# Shaping a nanobody against a STAS domain

Our target is a STAS domain-containing protein from Actinomycetota, and the sequence here may represent just one domain of it.

Target sequence: MVDFHDEPPFLRCSGDEDRTTQSRRRRALSRALRARGELVVDLSELAWADASLMLDLMMVARRLRQVGHGMVLRGAQPQIARLIELVGLHRLPGVRVEPAPA

The site combines loops and helices. On the target, Trp48 offers a large aromatic surface from a loop, while helices supply Arg19 and Gln22, then Ala51, Ser52 and Leu55, and a stretch from Pro78 to Val87.

Our binder is a 119-residue nanobody, which starts as: EVQLVESGGGLVQAGGSLRLFCAASGFTISDYSIAWLRQAPGKRREWVALINADGETHYAKSVKDRFTISRDNAKNTVSLQMNSLKPEDTAIYFCAKQSASGYGGRGSWGQGTQVTVSS

Modelled complex:
């Protein structure tokens, strides 16, 4: 499931997200594109994803950068962190990864 | 066609051991990151272990030092050795494949394999 909350801009990803769920997250992503500040993406409850979620997040990150806003990736478990590395999401301008909690 | 098939589940007493297997067909398993996930009744699916293509392994905190993920390239399988099993390890266990190719990175999990740990 992907849910957007405003003030502050916050996108929560949870459960399983792949190509079969892509249409279900479009509303949340559309709202995230219009964020008026830094977007925090909470990945802490995301058990599994394919690259379709990562490509969607990369599109959002690029759009937010065009209007001067960043994206923060928070709480990724190792299987999600590996996917982020494979697609290069963490390397996009304006994207940063929060360190795992100690 | 791309498939992953889980096997090796069963009933075991607490403190016991089981080994699960994930057999790949339609692709070479060593080319991908392979994960084990599990789902207990009424709970969300959770990640358990990962082996990436270069052989690095990672574990959820709850299973670290008790579970070992490994790969057998000759058999095109990944296995999960589960030691010191606890009742909270009771779940259906699934394996899944990751890929950077976008639409080919989706996990494929079938019916899974049931692990039941009795007290």
């Amino acid at each position: 499931m992907v849910d957007f909350h405003d003030e502050p801009p916050f996108l929560r990803c949870s459960g399983d997200e792949d190509r079969t769920t892509q249409s279900r997250r479009r509303r949340a992503l559309s709202r995230a594109l219009r964020a008026r500040g830094e977007l925090v993406v909470d990945l802490s409850e995301l058990a599994w994803a394919d690259a379709s979620l990562m490509l969607d997040l990369m599109m959002v990150a690029r759009r937010l950068r065009q209007v001067g806003h960043g994206m923060v990736l928070r709480g990724a478990q190792p299987q999600i962190a590996r996917l982020i590395e494979l697609v290069g999401l963490h390397r996009l301008p304006g994207v940063r990864v929060e360190p795992a909690p100690a | 066609e791309v498939q992953l098939v889980e096997s090796g589940g069963g009933l075991v007493q607490a403190g016991g051991s089981l080994r699960l297997f994930c057999a790949a067909s339609g692709f070479t398993i060593s080319d991908y990151s392979i994960a084990w996930l599990r789902q207990a009744p009424g709970k969300r699916r959770e990640w358990v272990a990962l082996i990436n293509a270069d052989g690095e392994t990672h574990y959820a905190k709850s299973v670290k030092d008790r579970f070992t993920i490994s790969r057998d390239n000759a058999k095109n399988t990944v296995s999960l050795q589960m030691n010191s099993l606890k009742p909270e390890d009771t779940a259906i266990y699934f394996c899944a494949k990751q890929s950077a190719s976008g639409y080919g990175g989706r996990g494929s999990w079938g019916q899974g394999t049931q692990v039941t740990v009795s007290s």

Residues are numbered sequentially along each chain, without an antibody numbering scheme, and CDR1 to CDR3 are the nanobody's variable loops. Every structure and outcome here is computed, with no affinity measurement behind it. At each step, we compare a variant with the running best.

## 1. Gly102→Pro

Would the Gly102→Pro variant be predicted to bind less well than the starting design? No, it is predicted to bind better. In the binder's CDR3, Gly102 only grazes the target's Asp50, Ala51, Ser52 and Leu55. Proline settles against the last three, and its backbone hydrogen-bonds to target Arg19. The ring probably helps by supplying nonpolar surface and stiffening the loop. We carry Pro102 forward.

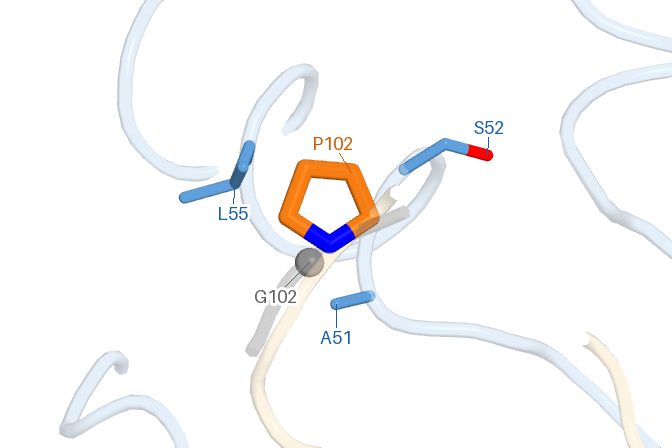
Gly102→Pro, with the old side chain in gray, the new one in orange, and target Ala51, Ser52 and Leu55 in blue. Dashes in these pictures mark polar contacts in a single prediction; some don't hold up in repeat predictions, and the text doesn't count them.

## 2. Leu50→Gln

What would you expect from Leu50→Gln, in the binder's CDR2? Expect roughly unchanged binding. Both side chains rest against target Gln79, so this contact seems to accept either a hydrocarbon or an amide of similar size. Binder Gln98 also picks up target Leu86, without evident benefit. The running best keeps leucine.

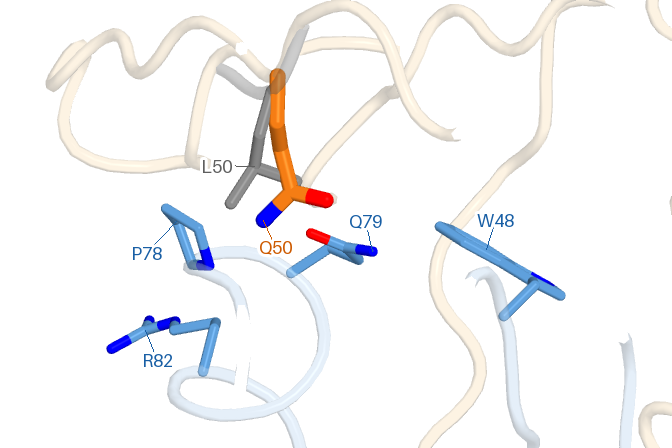
Leu50→Gln beside target Trp48, Pro78, Gln79 and Arg82.

## 3. Gln98→Tyr

Could Gln98→Tyr cost the binder some of its predicted grip? Yes, the modelled grip loosens drastically. Gln98, in CDR3, lies against the target's Trp48, Arg82 and Leu83 and hydrogen-bonds to the backbone of its Gln79. The tyrosine variant cannot be placed reliably on the target, so we have no new contacts to read. A rigid ring plausibly cannot reproduce the fit and bond of the flexible amide. Gln98 stays.

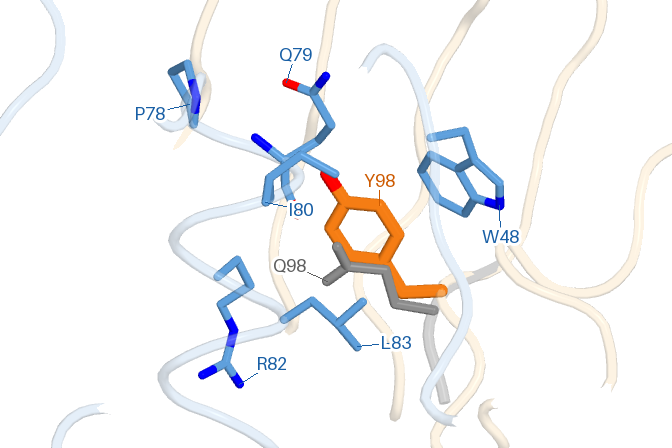
Gln98→Tyr laid onto the earlier design's pose, near target Trp48, Gln79, Arg82 and Leu83.

## 4. Gln98→Ser

Is predicted binding gained or reduced with Gln98→Ser? Greatly reduced, and again no trustworthy complex emerges. Serine is small, so excess bulk cannot explain both results. Although it can form hydrogen bonds, it is probably too short to reach the target's Gln79 backbone or cover Trp48. We keep glutamine.

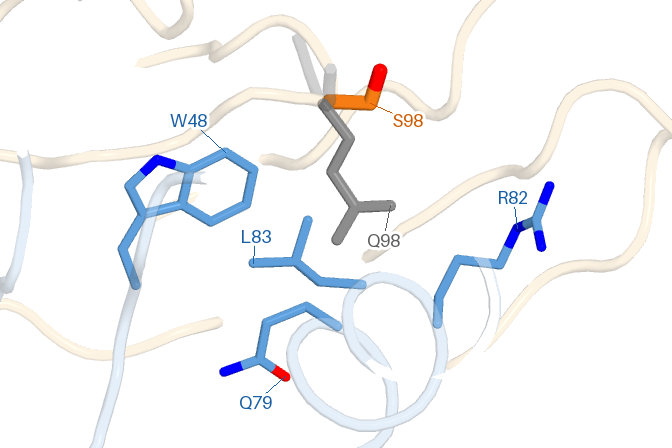
Gln98→Ser laid onto the earlier design's pose, with target Trp48, Gln79, Arg82 and Leu83.

## 5. Ser33→Asn + Ala96→Tyr + Ser101→Ala

Would Ser33→Asn + Ala96→Tyr + Ser101→Ala be expected to bind less well than the running best? Yes, less well, and in a different modelled pose. Previously, binder Ala96 sat against target Trp48, while the two serines only brushed the target. Now Asn33 hydrogen-bonds to target Asp3, Tyr96 to target Glu45, and the Ala101 backbone to target Arg12.

New hydrogen bonds, then, need not mean a better interface. Tyrosine may be too large for the space beside Trp48, but we cannot separate the three mutations. None is kept.

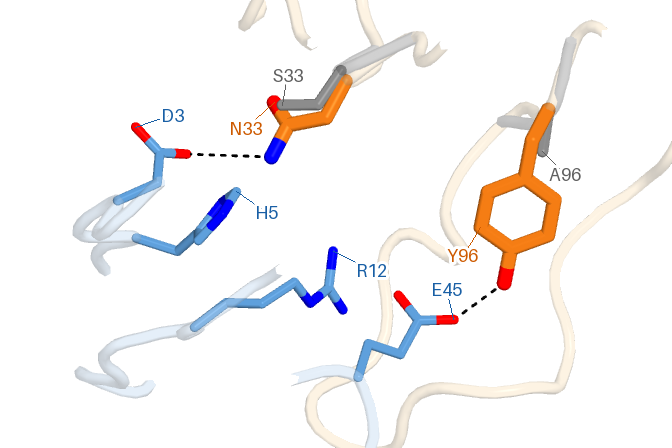
Ala96→Tyr and Ser33→Asn, with the old binder laid onto the new pose, near target Asp3, His5, Arg12 and Glu45.

## 6. Ser33→Gly

What would you expect if we applied Ser33→Gly, in CDR1? Expect stronger binding, probably. Serine makes only glancing contact with target Arg82, and glycine has no lasting contact at all, so the contacts do not explain the gain. Gly33 joins the running best.

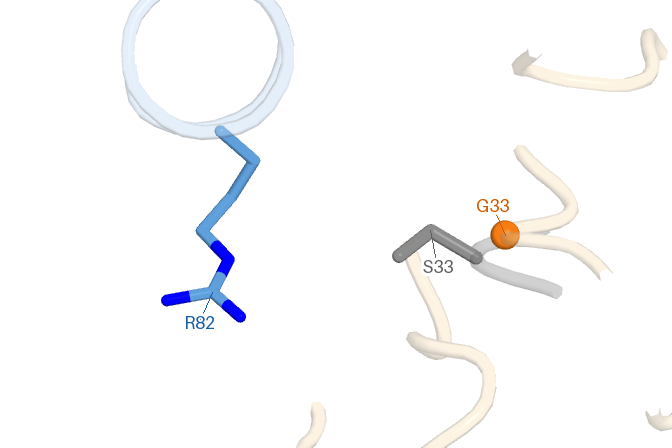
Ser33→Gly beside target Arg82.

## 7. Glu56→Ile + Pro102→Ala + Arg106→Glu

Could Glu56→Ile + Pro102→Ala + Arg106→Glu loosen the predicted grip? Yes, severely, and the pose shifts. Where binder Pro102 covered target Ala51, Ser52 and Leu55, alanine hardly reaches Ala51. Binder position 106 loses its faint contacts with target Asp18 and Trp48, and position 56 has no steady partner before or after. Lost packing is one plausible cause, and a new negative charge near Asp18 is another. We discard all three mutations.

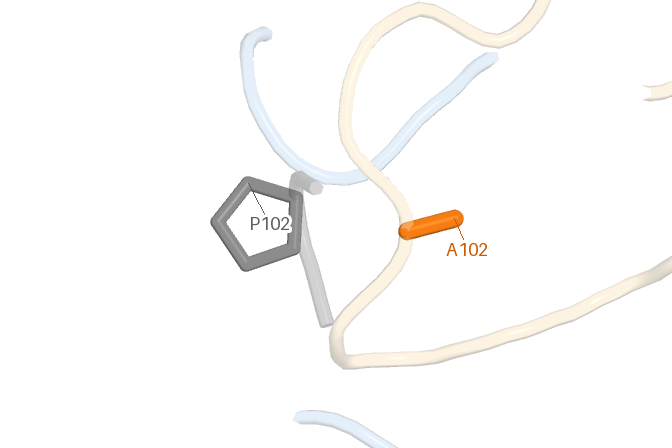
Pro102→Ala, with the old binder laid onto the new pose and no target residue close enough to draw.

## 8. Leu50→Gln

With Gly33 in place, is predicted binding gained or reduced by Leu50→Gln? Neither, it is about unchanged. The binder's leucine now touches both Gln79 and Arg82 of the target, whereas glutamine keeps only Gln79. That extra contact apparently brings little net advantage, and the running best stands.

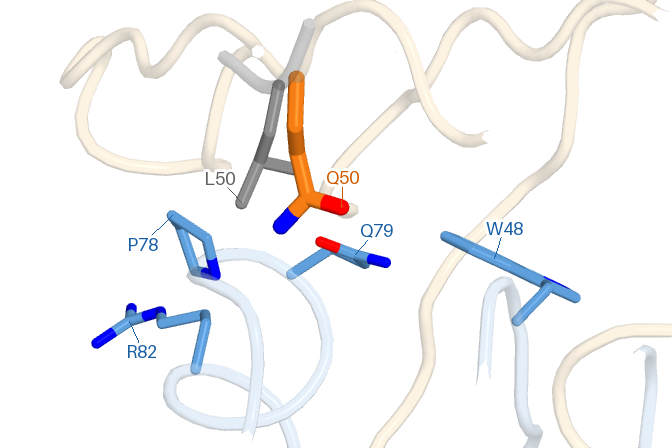
Leu50→Gln with target Trp48, Pro78, Gln79 and Arg82.

## 9. Gly107→Ser

Would the Gly107→Ser variant be predicted to bind less well than the running best? No, about as well. This CDR3 glycine has no persistent target contact, and serine merely skims the target's Arg19 and Thr20. There seems to be room for a small polar side chain, though here it gains little purchase. The running best retains glycine.

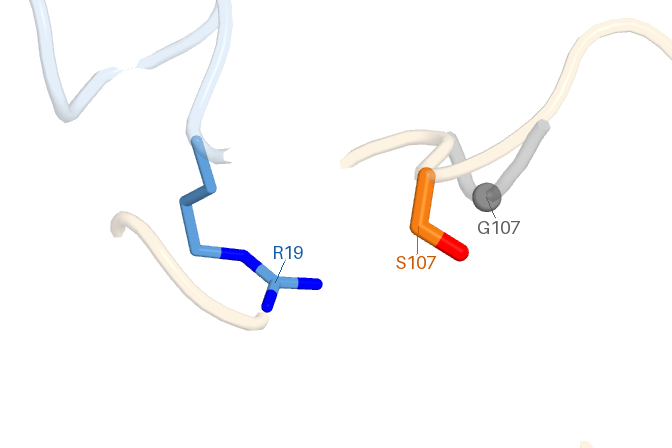
Gly107→Ser beside target Arg19.

## 10. Ser101→Trp

What would you expect from Ser101→Trp, also in CDR3? Expect weaker binding, most likely. Serine scarcely meets target Ala51, and tryptophan, for all its size, reaches nothing more. The contacts leave the loss unexplained, although a bulky ring with nowhere to settle might disturb the loop. Ser101 stays.

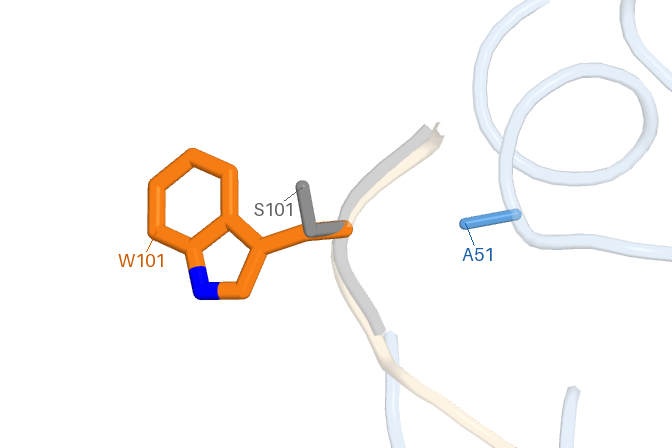
Ser101→Trp beside target Ala51.

## 11. Gln98→Thr

Could Gln98→Thr cost the binder some of its modelled grip? Yes, a great deal, and no dependable pose is found. In the running best, Gln98 touches target Trp48 and Leu83 and bonds to the Gln79 backbone. Threonine is polar but short and branched. Taken with tyrosine and serine, it suggests that this position needs glutamine's combination of reach, slenderness and an amide tip, so we keep it.

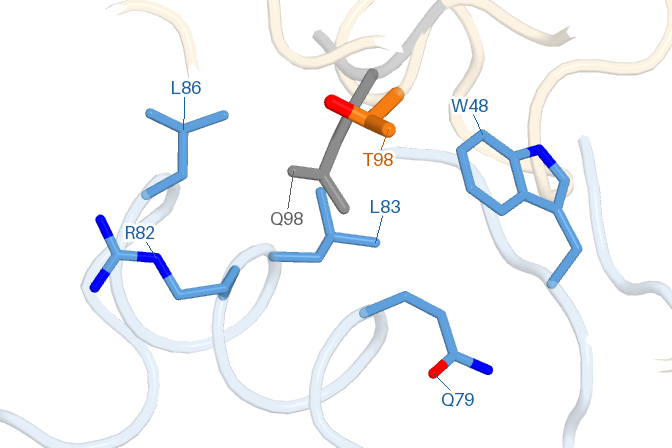
Gln98→Thr laid onto the earlier design's pose, among target Trp48, Gln79, Arg82, Leu83 and Leu86.

## 12. Leu50→Gln + Pro102→Tyr + Gly107→Ser

Is predicted binding gained or reduced with Leu50→Gln + Pro102→Tyr + Gly107→Ser? Gained. Binder Tyr102 gives up proline's contact with target Ala51 but keeps Ser52 and Leu55. It also lies against target Arg19 and Gln22, hydrogen-bonding to Gln22 and, through its own backbone, to Arg19. Binder Ser107 now touches and hydrogen-bonds to Arg19 as well. Gln50 holds target Gln79 and lets go of Arg82, which binder Gln98 picks up.

The mutations at 50 and 107 were each neutral alone, which points toward tyrosine. Yet Pro102→Tyr has not been tried by itself, and it may work jointly with Ser107 around Arg19. All three go forward.

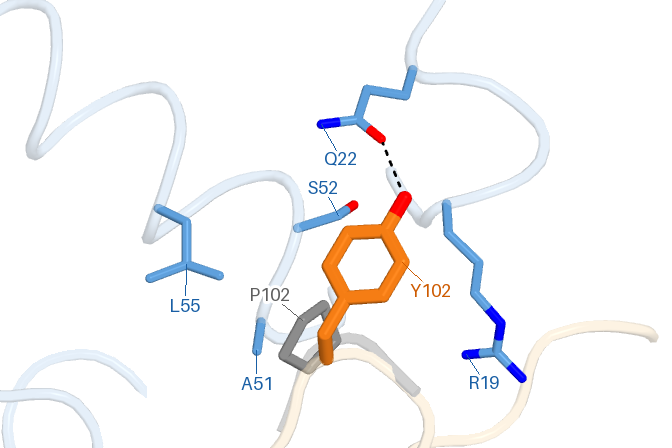
Pro102→Tyr among target Arg19, Gln22, Ala51, Ser52 and Leu55.

## 13. Tyr102→Trp

Would Tyr102→Trp be expected to bind less well than the running best? Yes, the prediction is weaker. Tryptophan still leans on target Arg19 and Leu55, but loses Gln22, Ser52 and the backbone bond to Arg19. Binder Ser107 loses its hydrogen bond to Arg19 too. The larger ring, lacking a hydroxyl, seems a poorer match for this partly polar patch. Tyr102 stays.

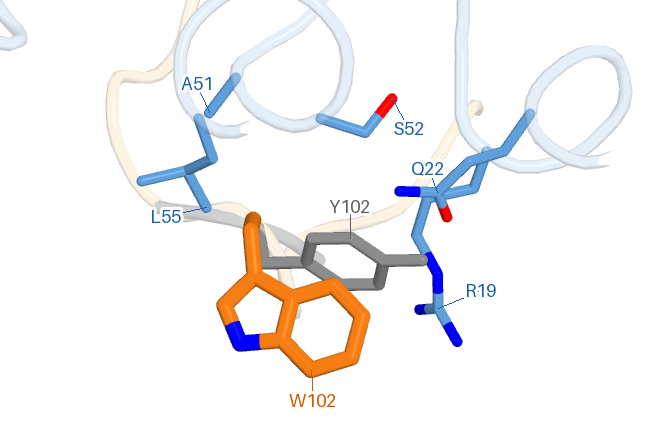
Tyr102→Trp among target Arg19, Gln22, Ala51, Ser52 and Leu55.

## 14. Asn52→Tyr

What would you expect if Asn52→Tyr were applied to the binder's CDR2? Expect much weaker binding. Both residues rest on target Arg82, and the variant even gains salt bridges to it from binder Asp54 and Glu56. However, binder Gln50 loses target Gln79, while Gln98 leaves Arg82 and trades its hydrogen bond to the target's Gln79 backbone for one to the Ala49 backbone. Disturbing these contacts probably costs more than the salt bridges repay. We keep Asn52.

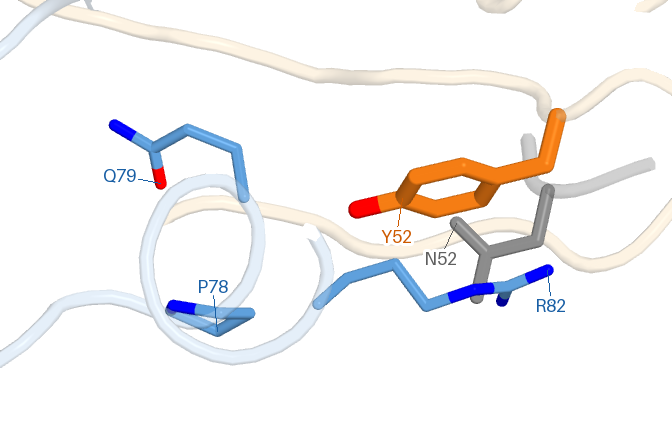
Asn52→Tyr beside target Pro78, Gln79 and Arg82.

## 15. Ser101→Gly + Tyr102→Phe + Ser107→Asp

Could Ser101→Gly + Tyr102→Phe + Ser107→Asp weaken the computed grip? Yes, sharply. Phe102 retains packing against target Arg19 and Leu55 but loses Gln22, Ser52 and tyrosine's hydrogen bonds. Asp107 finds no stable partner, although you might expect its charge to suit Arg19. Gly101 grazes target Ala51 as serine did, and binder Gln98 loses target Leu83. The missing hydroxyl, the new charge and a floppier loop could all contribute. None of these mutations is kept.

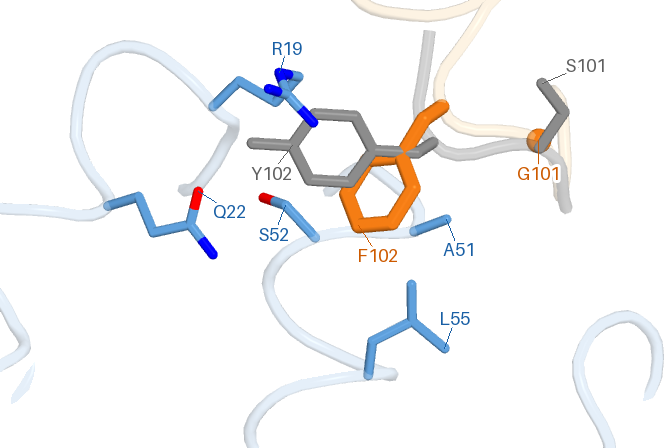
Tyr102→Phe and Ser101→Gly with target Arg19, Gln22, Ala51, Ser52 and Leu55.

## 16. Ser107→Asn

Is predicted binding gained or reduced with Ser107→Asn? Neither, it stays much the same. Asparagine gives up serine's hold on target Arg19 and only brushes Asp18, while binder Ala100 gains contact with target Val87. Either the serine's hydrogen bond is worth little or the new packing offsets its loss. The running best keeps Ser107.

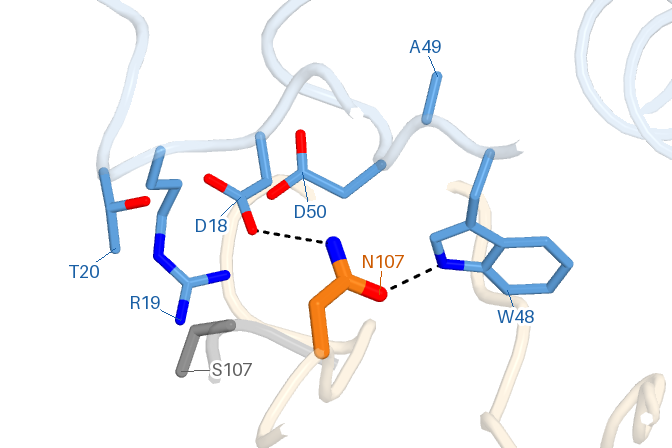
Ser107→Asn near target Asp18, Arg19, Thr20 and Trp48.

## 17. Gln50→Leu + Tyr102→Val + Tyr103→Asp

Would Gln50→Leu + Tyr102→Val + Tyr103→Asp be predicted to bind less well than the running best? Yes, less well. Leu50 regains target Arg82, and Val102 touches target Arg19, Ala51, Ser52 and Leu55, but without tyrosine's hydrogen bonds or its reach to Gln22. Asp103 hardly meets Arg19, against which Tyr103 rested, and binder Ser107 loses its bond there. Since swaps at 50 made little difference earlier, the CDR3 mutations are the likelier causes, though neither is isolated. The running best stands.

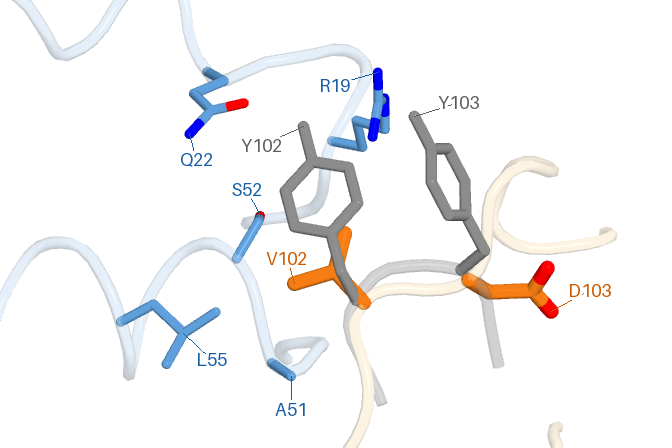
Tyr102→Val and Tyr103→Asp with target Arg19, Gln22, Ala51, Ser52 and Leu55.

## What this target wants

The best design overall comes from step 12. It carries Ser33→Gly + Leu50→Gln + Gly102→Tyr + Gly107→Ser and is predicted to bind far better than the start, with a confidently modelled interface.

Final sequence: EVQLVESGGGLVQAGGSLRLFCAASGFTISDYGIAWLRQAPGKRREWVAQINADGETHYAKSVKDRFTISRDNAKNTVSLQMNSLKPEDTAIYFCAKQSASYYGGRSSWGQGTQVTVSS

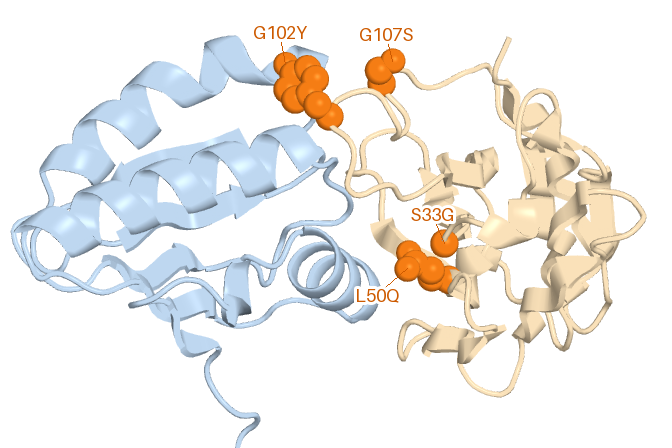
The whole final complex, with the target in pale blue, the binder in pale orange, and side chains that differ from the start as orange spheres.

The predictions favor glutamine at binder position 98, lying against target Trp48, Arg82, Leu83 and Leu86 and bonding to the Gln79 backbone. The binder's nonpolar Ala35, Leu37, Ala96 and Trp109 also surround Trp48. Its Trp47 and His58 meet target Pro78, and its Arg45 pairs with target Asp16, though none of these supporting positions was varied alone.

Around target Arg19, the predictions favor tyrosine at 102, combining packing with hydrogen bonds, alongside Tyr103 and a small neutral residue such as serine or asparagine at 107. They prefer glycine to serine at 33 and accept leucine or glutamine at 50. They argue against replacing Gln98, against large rings at binder positions 52 and 101, and against gaining new polar contacts at the expense of those around the target's Trp48, Gln79 and Arg19.